# Nanobody substitutions at the surface of a chagasin domain

A loop tyrosine, met by both CDR1 and CDR3 of the starting nanobody, marks the binding site on the target, a proteinase inhibitor I42 chagasin domain-containing protein from Dyadobacter. All structures and binding outcomes here are computed, not measured.

Target sequence: MKILIVVFGLLAWIGCHDESKDINLEIYEAEATWTNMLAVDGCSWHFSVASGDSTVSLLPDEASKVKIEKELGKSEDYYSFTKVRLKYSLTGAKATVPCGWGATGTFDEIKIVEIKKQ

Starting binder, a 124-residue VHH: EVQLVESGGGVVQPGGSLRLSCAASGFTGIFIASYWYRQAAGIERELIASITSDGRTRDADSVKGRFTISRDNSENTMYLQMNSLRAEDTGLYYCVKLESEDDGFRIYIKDKHWGQGTLVTVSS

The predicted pose of the binder on its target:
Amino acid sequence: MKILIVVFGLLAWIGCHDESKDINLEIYEAEATWTNMLAVDGCSWHFSVASGDSTVSLLPDEASKVKIEKELGKSEDYYSFTKVRLKYSLTGAKATVPCGWGATGTFDEIKIVEIKKQ
Amino acid sequence: EVQLVESGGGVVQPGGSLRLSCAASGFTGIFIASYWYRQAAGIERELIASITSDGRTRDADSVKGRFTISRDNSENTMYLQMNSLRAEDTGLYYCVKLESEDDGFRIYIKDKHWGQGTLVTVSS
Repeated sequence: MKILIVVFGLLAWIGCHDESKDINLEIYEAEATWTNMLAVDGCSWHFSVASGDSTVSLLPDEASKVKIEKELGKSEDYYSFTKVRLKYSLTGAKATVPCGWGATGTFDEIKIVEIKKQ
Repeated sequence: EVQLVESGGGVVQPGGSLRLSCAASGFTGIFIASYWYRQAAGIERELIASITSDGRTRDADSVKGRFTISRDNSENTMYLQMNSLRAEDTGLYYCVKLESEDDGFRIYIKDKHWGQGTLVTVSS
């Protein structure tokens, strides 16, 4: 059974996602913040996306970093927040990112289809 | 122009205590994080302790349980309480503060400010 989840960039995301063997490329669209919080003991560059009352963190795959740099410039700060609109898919993998005081964050990896500065 | 002035360094015996202070002036922005670094002769600077604008603190394993970073409520003065001092704590101690700015489109680091350091010598 395939469950198509469509996100229109608002809070009303509901549904079940079944990752059975039929890989279905779903394109999500969301408002996000390209975020670095190392200076305050948070994690280095990641996307922060609202999910209900909380946030989720997403990490770009290597190819997607080129798109980020083209739209937003180089990501060199260690305290930064930039609002964007993303179209993306999940790669199905987890990626890691450095966080403060030698910690490591592990989050879902994404492939960016489109990124626009807001 | 922002100025950071450290004080409280000196010569102390092993096992002794010192309290370092860092007074900030001339700032117009918000300090989102503040740090104490130390540098012994011939060694790279070591991050010792941090305190964020919301009051969360961290300290290096080498000083955990012996050093405590704090600040007064005005956020103009930061402290490092140093207890149970050891010879390896000898070095130049720097106050560092990160100033942020919001330009309406993004928040970013405006400046990283360093004091000139205060010398701590632990010797018998």

Numbering is sequential along each chain and follows no antibody scheme. The binder's CDR3 lies along target residues D77 to T82, while CDR1, CDR2 and framework residue L47 together cover target A39, V40 and W101. Each mutant is made from and compared with the running best, initially the starting binder.

## The CDR3 salt bridge and the target's A39–V40 loop

R106V replaces a CDR3 arginine that forms a salt bridge with target D77 and rests against T82. Adding it should make binding weaker, and it is not kept. The mutant cannot be placed reliably, but a short, neutral valine presumably lacks the reach and charge for these contacts.

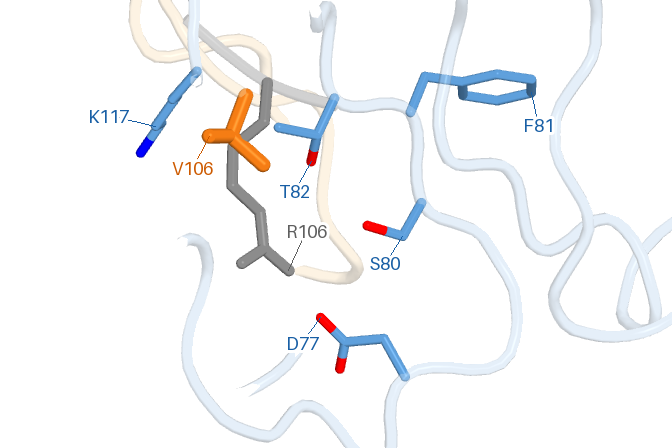
R106V is shown with the old side chain in gray, the new one in orange, and target D77, S80, F81, T82 and K117 in blue. Each close-up shows one of several predicted models, with close polar atoms joined by dashes; the discussion ignores those that don't recur across predictions.

R56I replaces a CDR2 arginine hydrogen-bonded to the backbone of target V40. The predicted consequence is roughly preserved binding, so the starting binder stands. The pose shifts: I56 meets target C43 and F107, and binder Y35 trades its hydrogen bond to target A39 for bonds to D41 and the V40 backbone. Gains and losses may cancel.

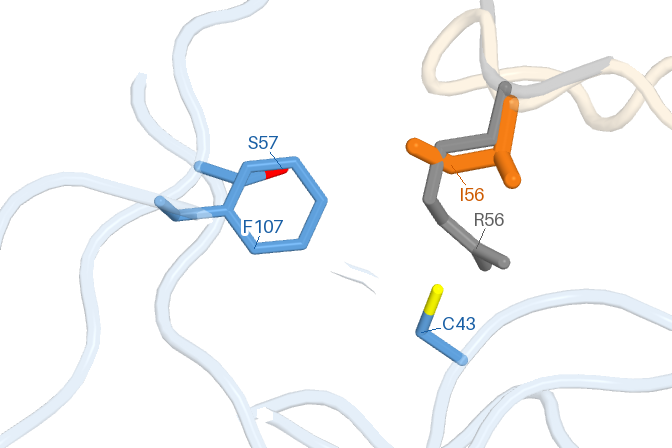
R56I is shown with target C43, S57 and F107, with the old binder laid onto the new pose.

Y35H changes the CDR1 tyrosine that hydrogen-bonds to the backbone of target A39. Carrying it, the binder forms a modelled interaction that about matches that of the running best, and Y35 stays. H35 has no stable target contact, while binder F105 gains one with target T82, suggesting that the hydrogen bond is dispensable or its loss offset.

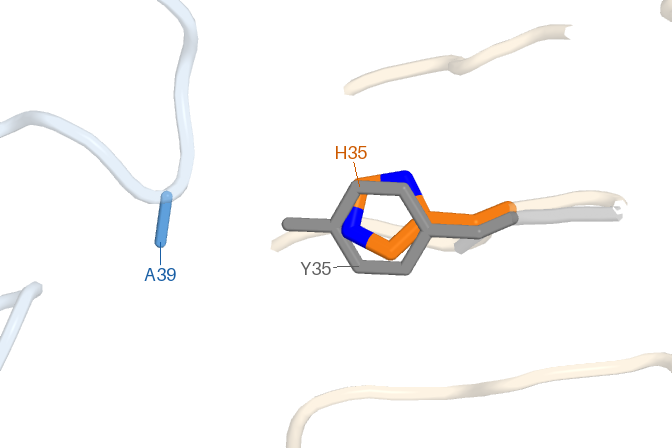
Y35H is shown beside target A39.

## CDR3 around target Y79

Y108I replaces a CDR3 tyrosine that only grazes target D77 and Y79. Adding it should tighten binding, and this mutant becomes the running best. I108 also makes only marginal contact, with target D77, Y79 and S80, but binder F105 now reaches target K117 and binder R106 hydrogen-bonds to the backbone of target L72. The benefit is probably indirect, with a β-branched residue favoring an extended backbone that positions its neighbors.

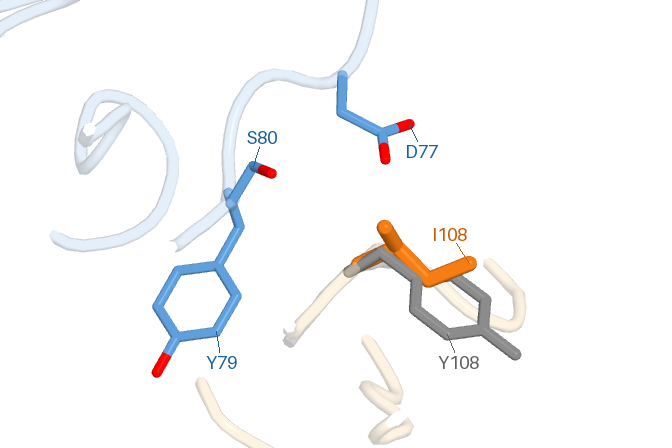
Y108I is shown with target D77, Y79 and S80.

I109L alters the next binder residue, which lies against target Y78 and Y79. The expected consequence is greatly weakened binding, and I109 is retained. No dependable pose emerges. Because the two side chains are isomers, the result points to shape more than to hydrophobicity.

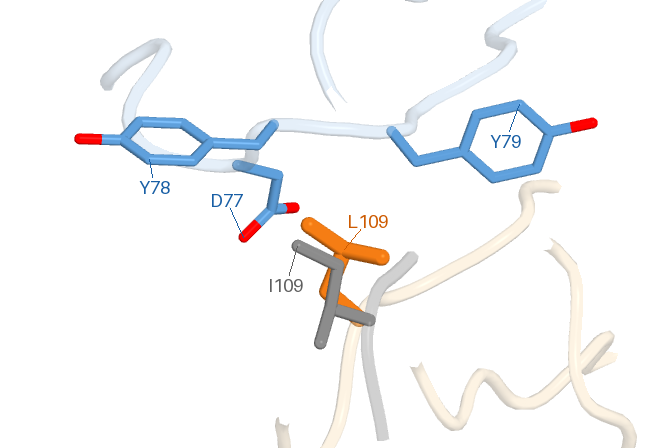
I109L is shown with target D77, Y78 and Y79.

S100A removes the hydroxyl from a CDR3 serine in contact with target Y79. The resulting interaction is predicted to be weaker than that of the running best, so serine stays. A100 still touches the same tyrosine, and the contacts do not explain the loss.

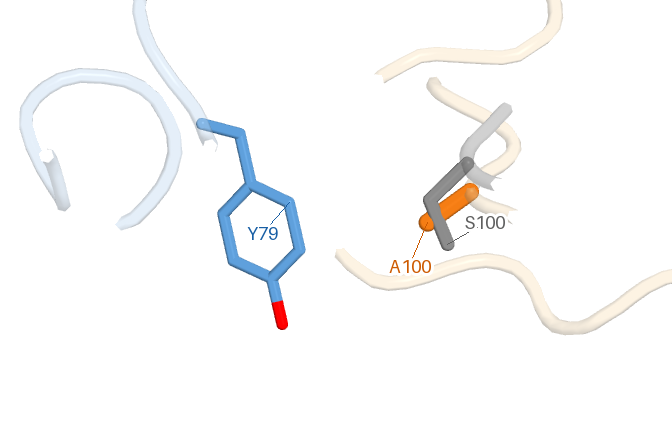
S100A is shown beside target Y79.

I108L exchanges the newly adopted isoleucine, which brushes target D77, Y79 and S80. This substitution should make binding far weaker and is dropped. The mutant's placement is uncertain. With isoleucine ahead of both tyrosine and leucine, β-branching is a more plausible requirement here than simply a smaller, aliphatic side chain.

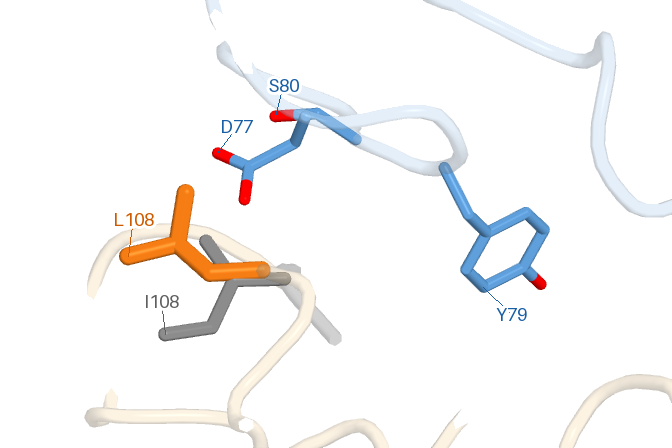
I108L is shown with target D77, Y79 and S80.

## CDR1 and CDR2 near target V40 and W101

R56L returns to the binder arginine that bonds to the backbone of target V40. The computed consequence is weakened binding, and R56 remains. In a shifted pose, L56 contacts target G42, C43 and C99, while binder T52 leaves target V40 and binder L98 leaves target Y78. As with isoleucine, the hydrophobic replacement finds another patch, but here the new contacts apparently fail to repay the losses.

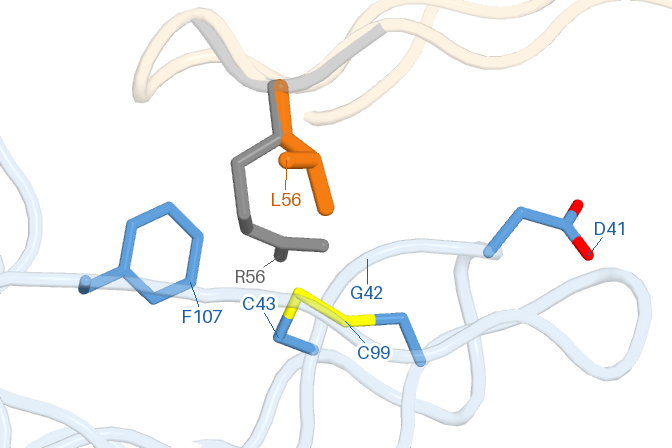
R56L is shown with target D41, G42, C43, C99 and F107, with the old binder laid onto the new pose.

R58Y replaces a CDR2 arginine lying against target W101. Carrying it, the binder is predicted to interact far more weakly than the running best, which is unchanged. No reliable pose is available. A flexible, cationic side chain may suit the electron-rich indole in a way that a rigid phenol cannot.

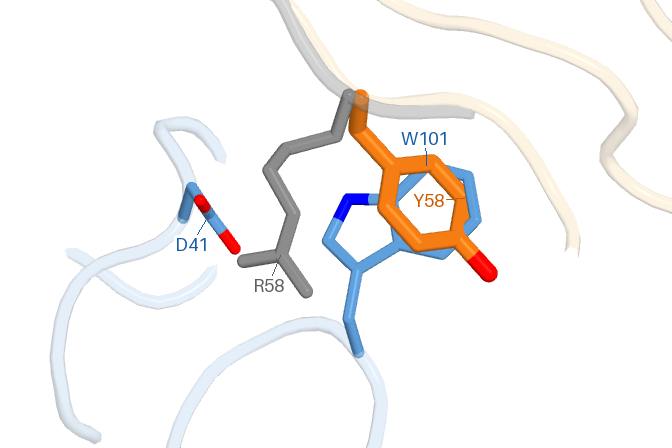
R58Y is shown with target D41 and W101, with the mutant laid onto the earlier design's pose.

I32P replaces a CDR1 isoleucine that touches target V40 and Y79 in the running best. Adding it should make binding tighter, and Y108I+I32P is carried forward. P32 keeps only the Y79 contact, so added packing does not account for the gain. Proline restricts the backbone and may hold CDR1 in its bound shape.

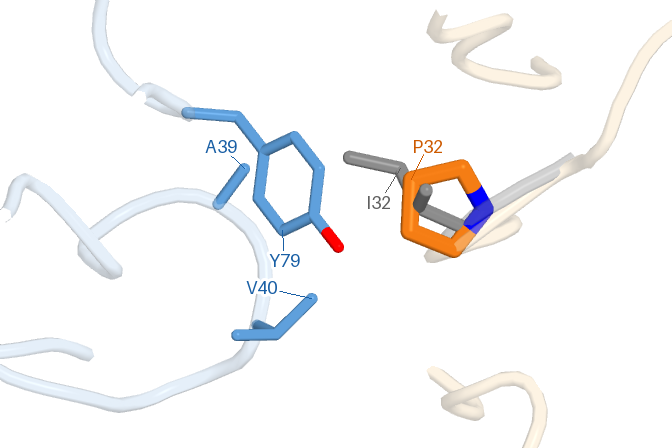
I32P is shown with target A39, V40 and Y79.

D59Y changes a CDR2 aspartate at the fringe of target W101. The predicted consequence is weakened binding, so D59 stays. Y59 remains just as peripheral despite its larger ring, and the contacts offer no reason for the decline.

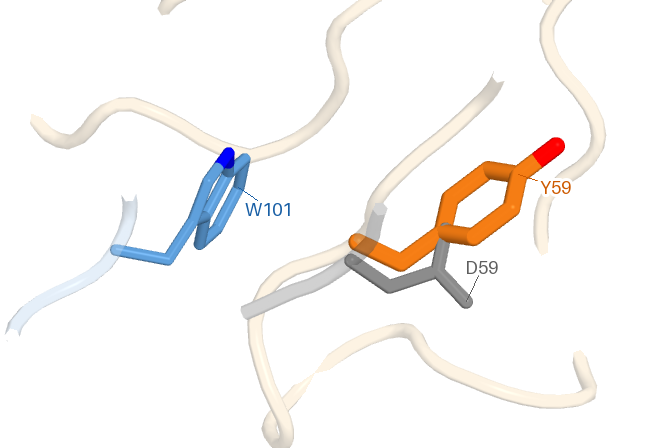
D59Y is shown beside target W101.

R56M puts an unbranched, neutral side chain in place of the arginine bonded to the target's V40 backbone. The modelled interaction is far weaker than that of the running best, and the mutant is set aside. Its pose is unresolved. None of the hydrophobic replacements can supply arginine's side-chain hydrogen bond, and perhaps only isoleucine, tried in the starting binder, compensates fully elsewhere.

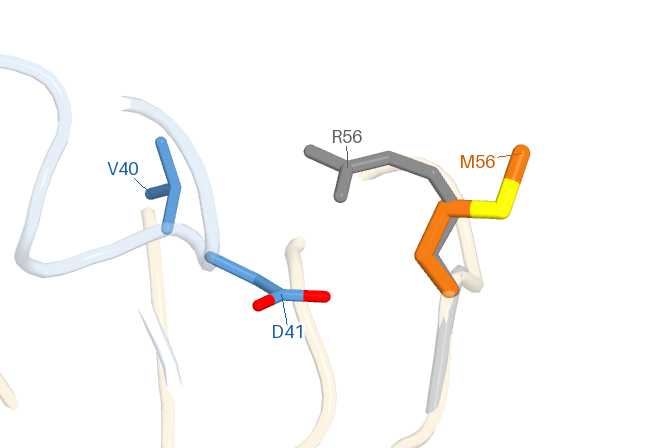
R56M is shown with target V40 and D41, with the mutant laid onto the earlier design's pose.

## CDR3 at the target's D77 loop and K117

I109M replaces a binder isoleucine that now lies against target D77, Y78 and Y79, with a backbone hydrogen bond to D77. Adding it should make binding far weaker, and it is not kept. M109 retains that bond and adds a backbone pairing with Y79, but no longer packs against this tyrosine, and binder L98 moves from target Y78 to Y79. Together with I109L, this suggests that isoleucine's particular shape matters.

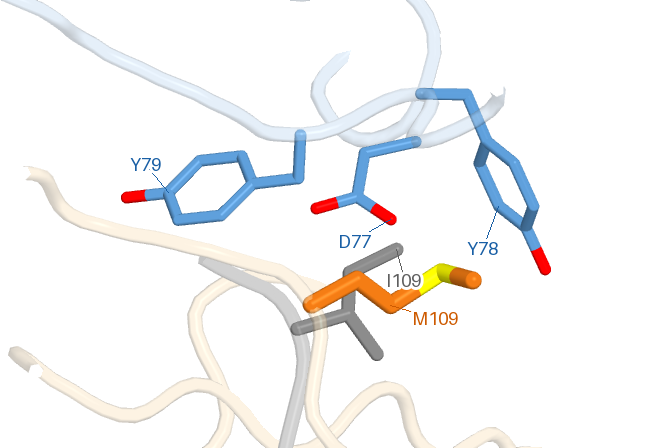
I109M is shown with target D77, Y78 and Y79.

F105R replaces the CDR3 phenylalanine resting on target T82 and K117. The expected consequence is greatly weakened binding, so F105 is retained. Without a trustworthy pose the cause is uncertain, but arginine would remove aromatic packing and bring a positive charge near the lysine.

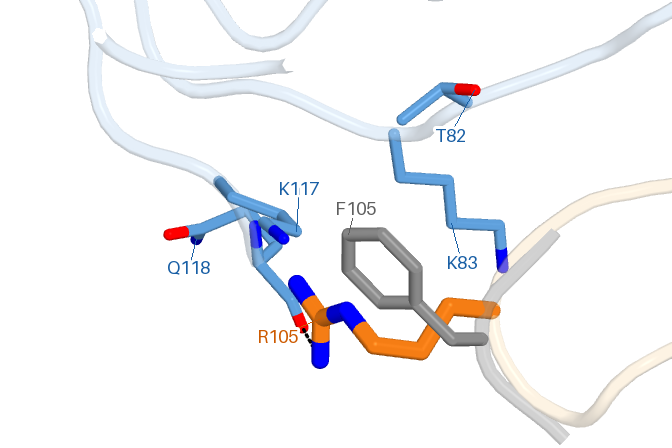
F105R is shown with target T82, K83, K117 and Q118.

## The target's D41–W101 patch and F81 strand

S50M replaces a CDR2 serine hydrogen-bonded to target W101. Carrying it, the binder forms a predicted interaction stronger than that of the running best, and Y108I+I32P+S50M takes over. M50 nestles against target V40, D41 and W101. Elsewhere, binder L98 gains contact with target Y79, and binder I109 loses its backbone bond to target D77. Methionine probably fills space between the target loops, burying enough surface to outweigh the lost hydrogen bonds.

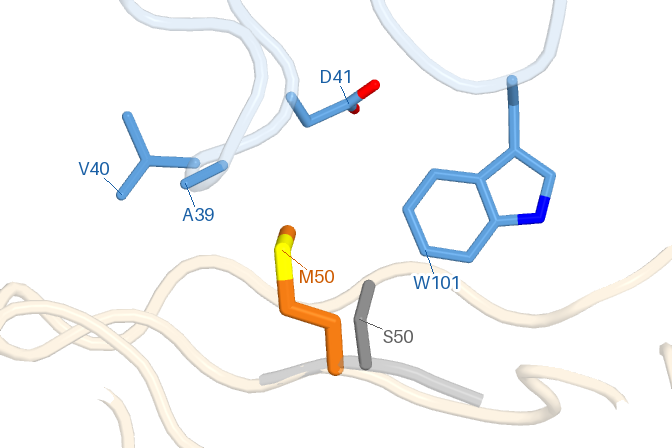
S50M is shown with target A39, V40, D41 and W101.

R58H changes a binder arginine that now contacts target D41 and W101 and forms a salt bridge with D41. This substitution should make binding far weaker and is dropped. H58 sits against target V40 and Y79 instead, and binder R56, F105 and I107 also lose interactions. Like tyrosine, histidine lacks arginine's flexible reach and dependable charge, which likely suit an aspartate beside a tryptophan.

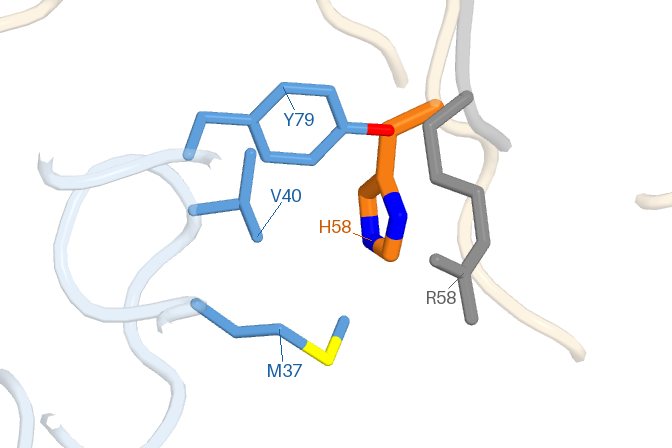
R58H is shown with target M37, V40 and Y79, with the old binder laid onto the new pose.

I107W enlarges a CDR3 isoleucine that contacts target Y79 and F81 and hydrogen-bonds through its backbone to S80 and F81. The computed consequence is weakened binding, so I107 stays. W107 preserves those bonds and the F81 packing but loses Y79, although binder I109 regains its bond to target D77. The indole may be too bulky to fit against both rings.

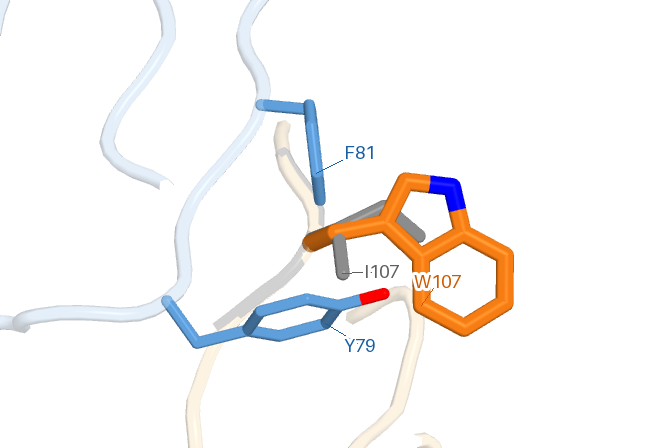
I107W is shown with target Y79 and F81.

## The whole interface

The best design overall carries I32P+S50M+Y108I. It is predicted to bind far better than the starting binder, and its interface is modelled with confidence.

Final sequence: EVQLVESGGGVVQPGGSLRLSCAASGFTGIFPASYWYRQAAGIERELIAMITSDGRTRDADSVKGRFTISRDNSENTMYLQMNSLRAEDTGLYYCVKLESEDDGFRIIIKDKHWGQGTLVTVSS

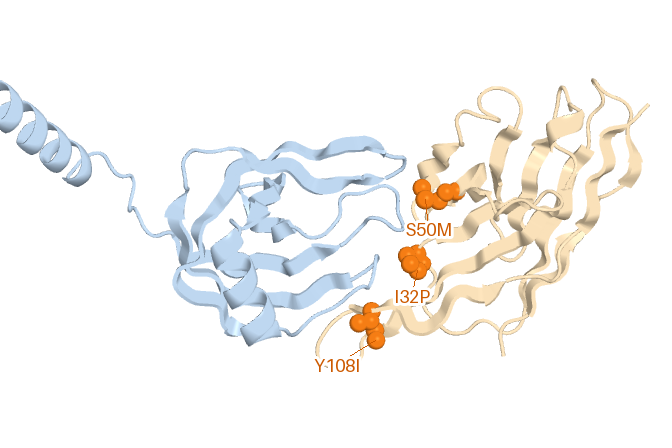
The final complex is shown with the target in pale blue, the binder in pale orange, and side chains that differ from the start as orange spheres.

The predictions favor a binder that covers two patches. At target Y78, Y79 and F81, they favor compact side chains: binder P32, S100, I107 and I109, with the I107 backbone paired to the target strand. Isoleucine is also preferred at binder position 108, probably for conformational reasons. Alongside, the binder's aromatic F105 covers target L72, T82 and K117, and its long, polar R106 reaches the L72 backbone.

At target V40, D41 and W101, the predictions favor a flexible hydrophobic methionine at binder position 50 and an arginine at 58 that combines packing with a salt bridge. Binder R56 bonds to the target backbone and no tested replacement improves on it, while position 35 tolerates histidine. The substitutions to avoid, on these predictions, are rings at binder positions 58 and 59, leucine or methionine at 56, alanine at 100, a positive charge at 105, valine at 106, tryptophan's bulk at 107, and loss of β-branching at 108 or 109, even through a change as small as isoleucine to leucine.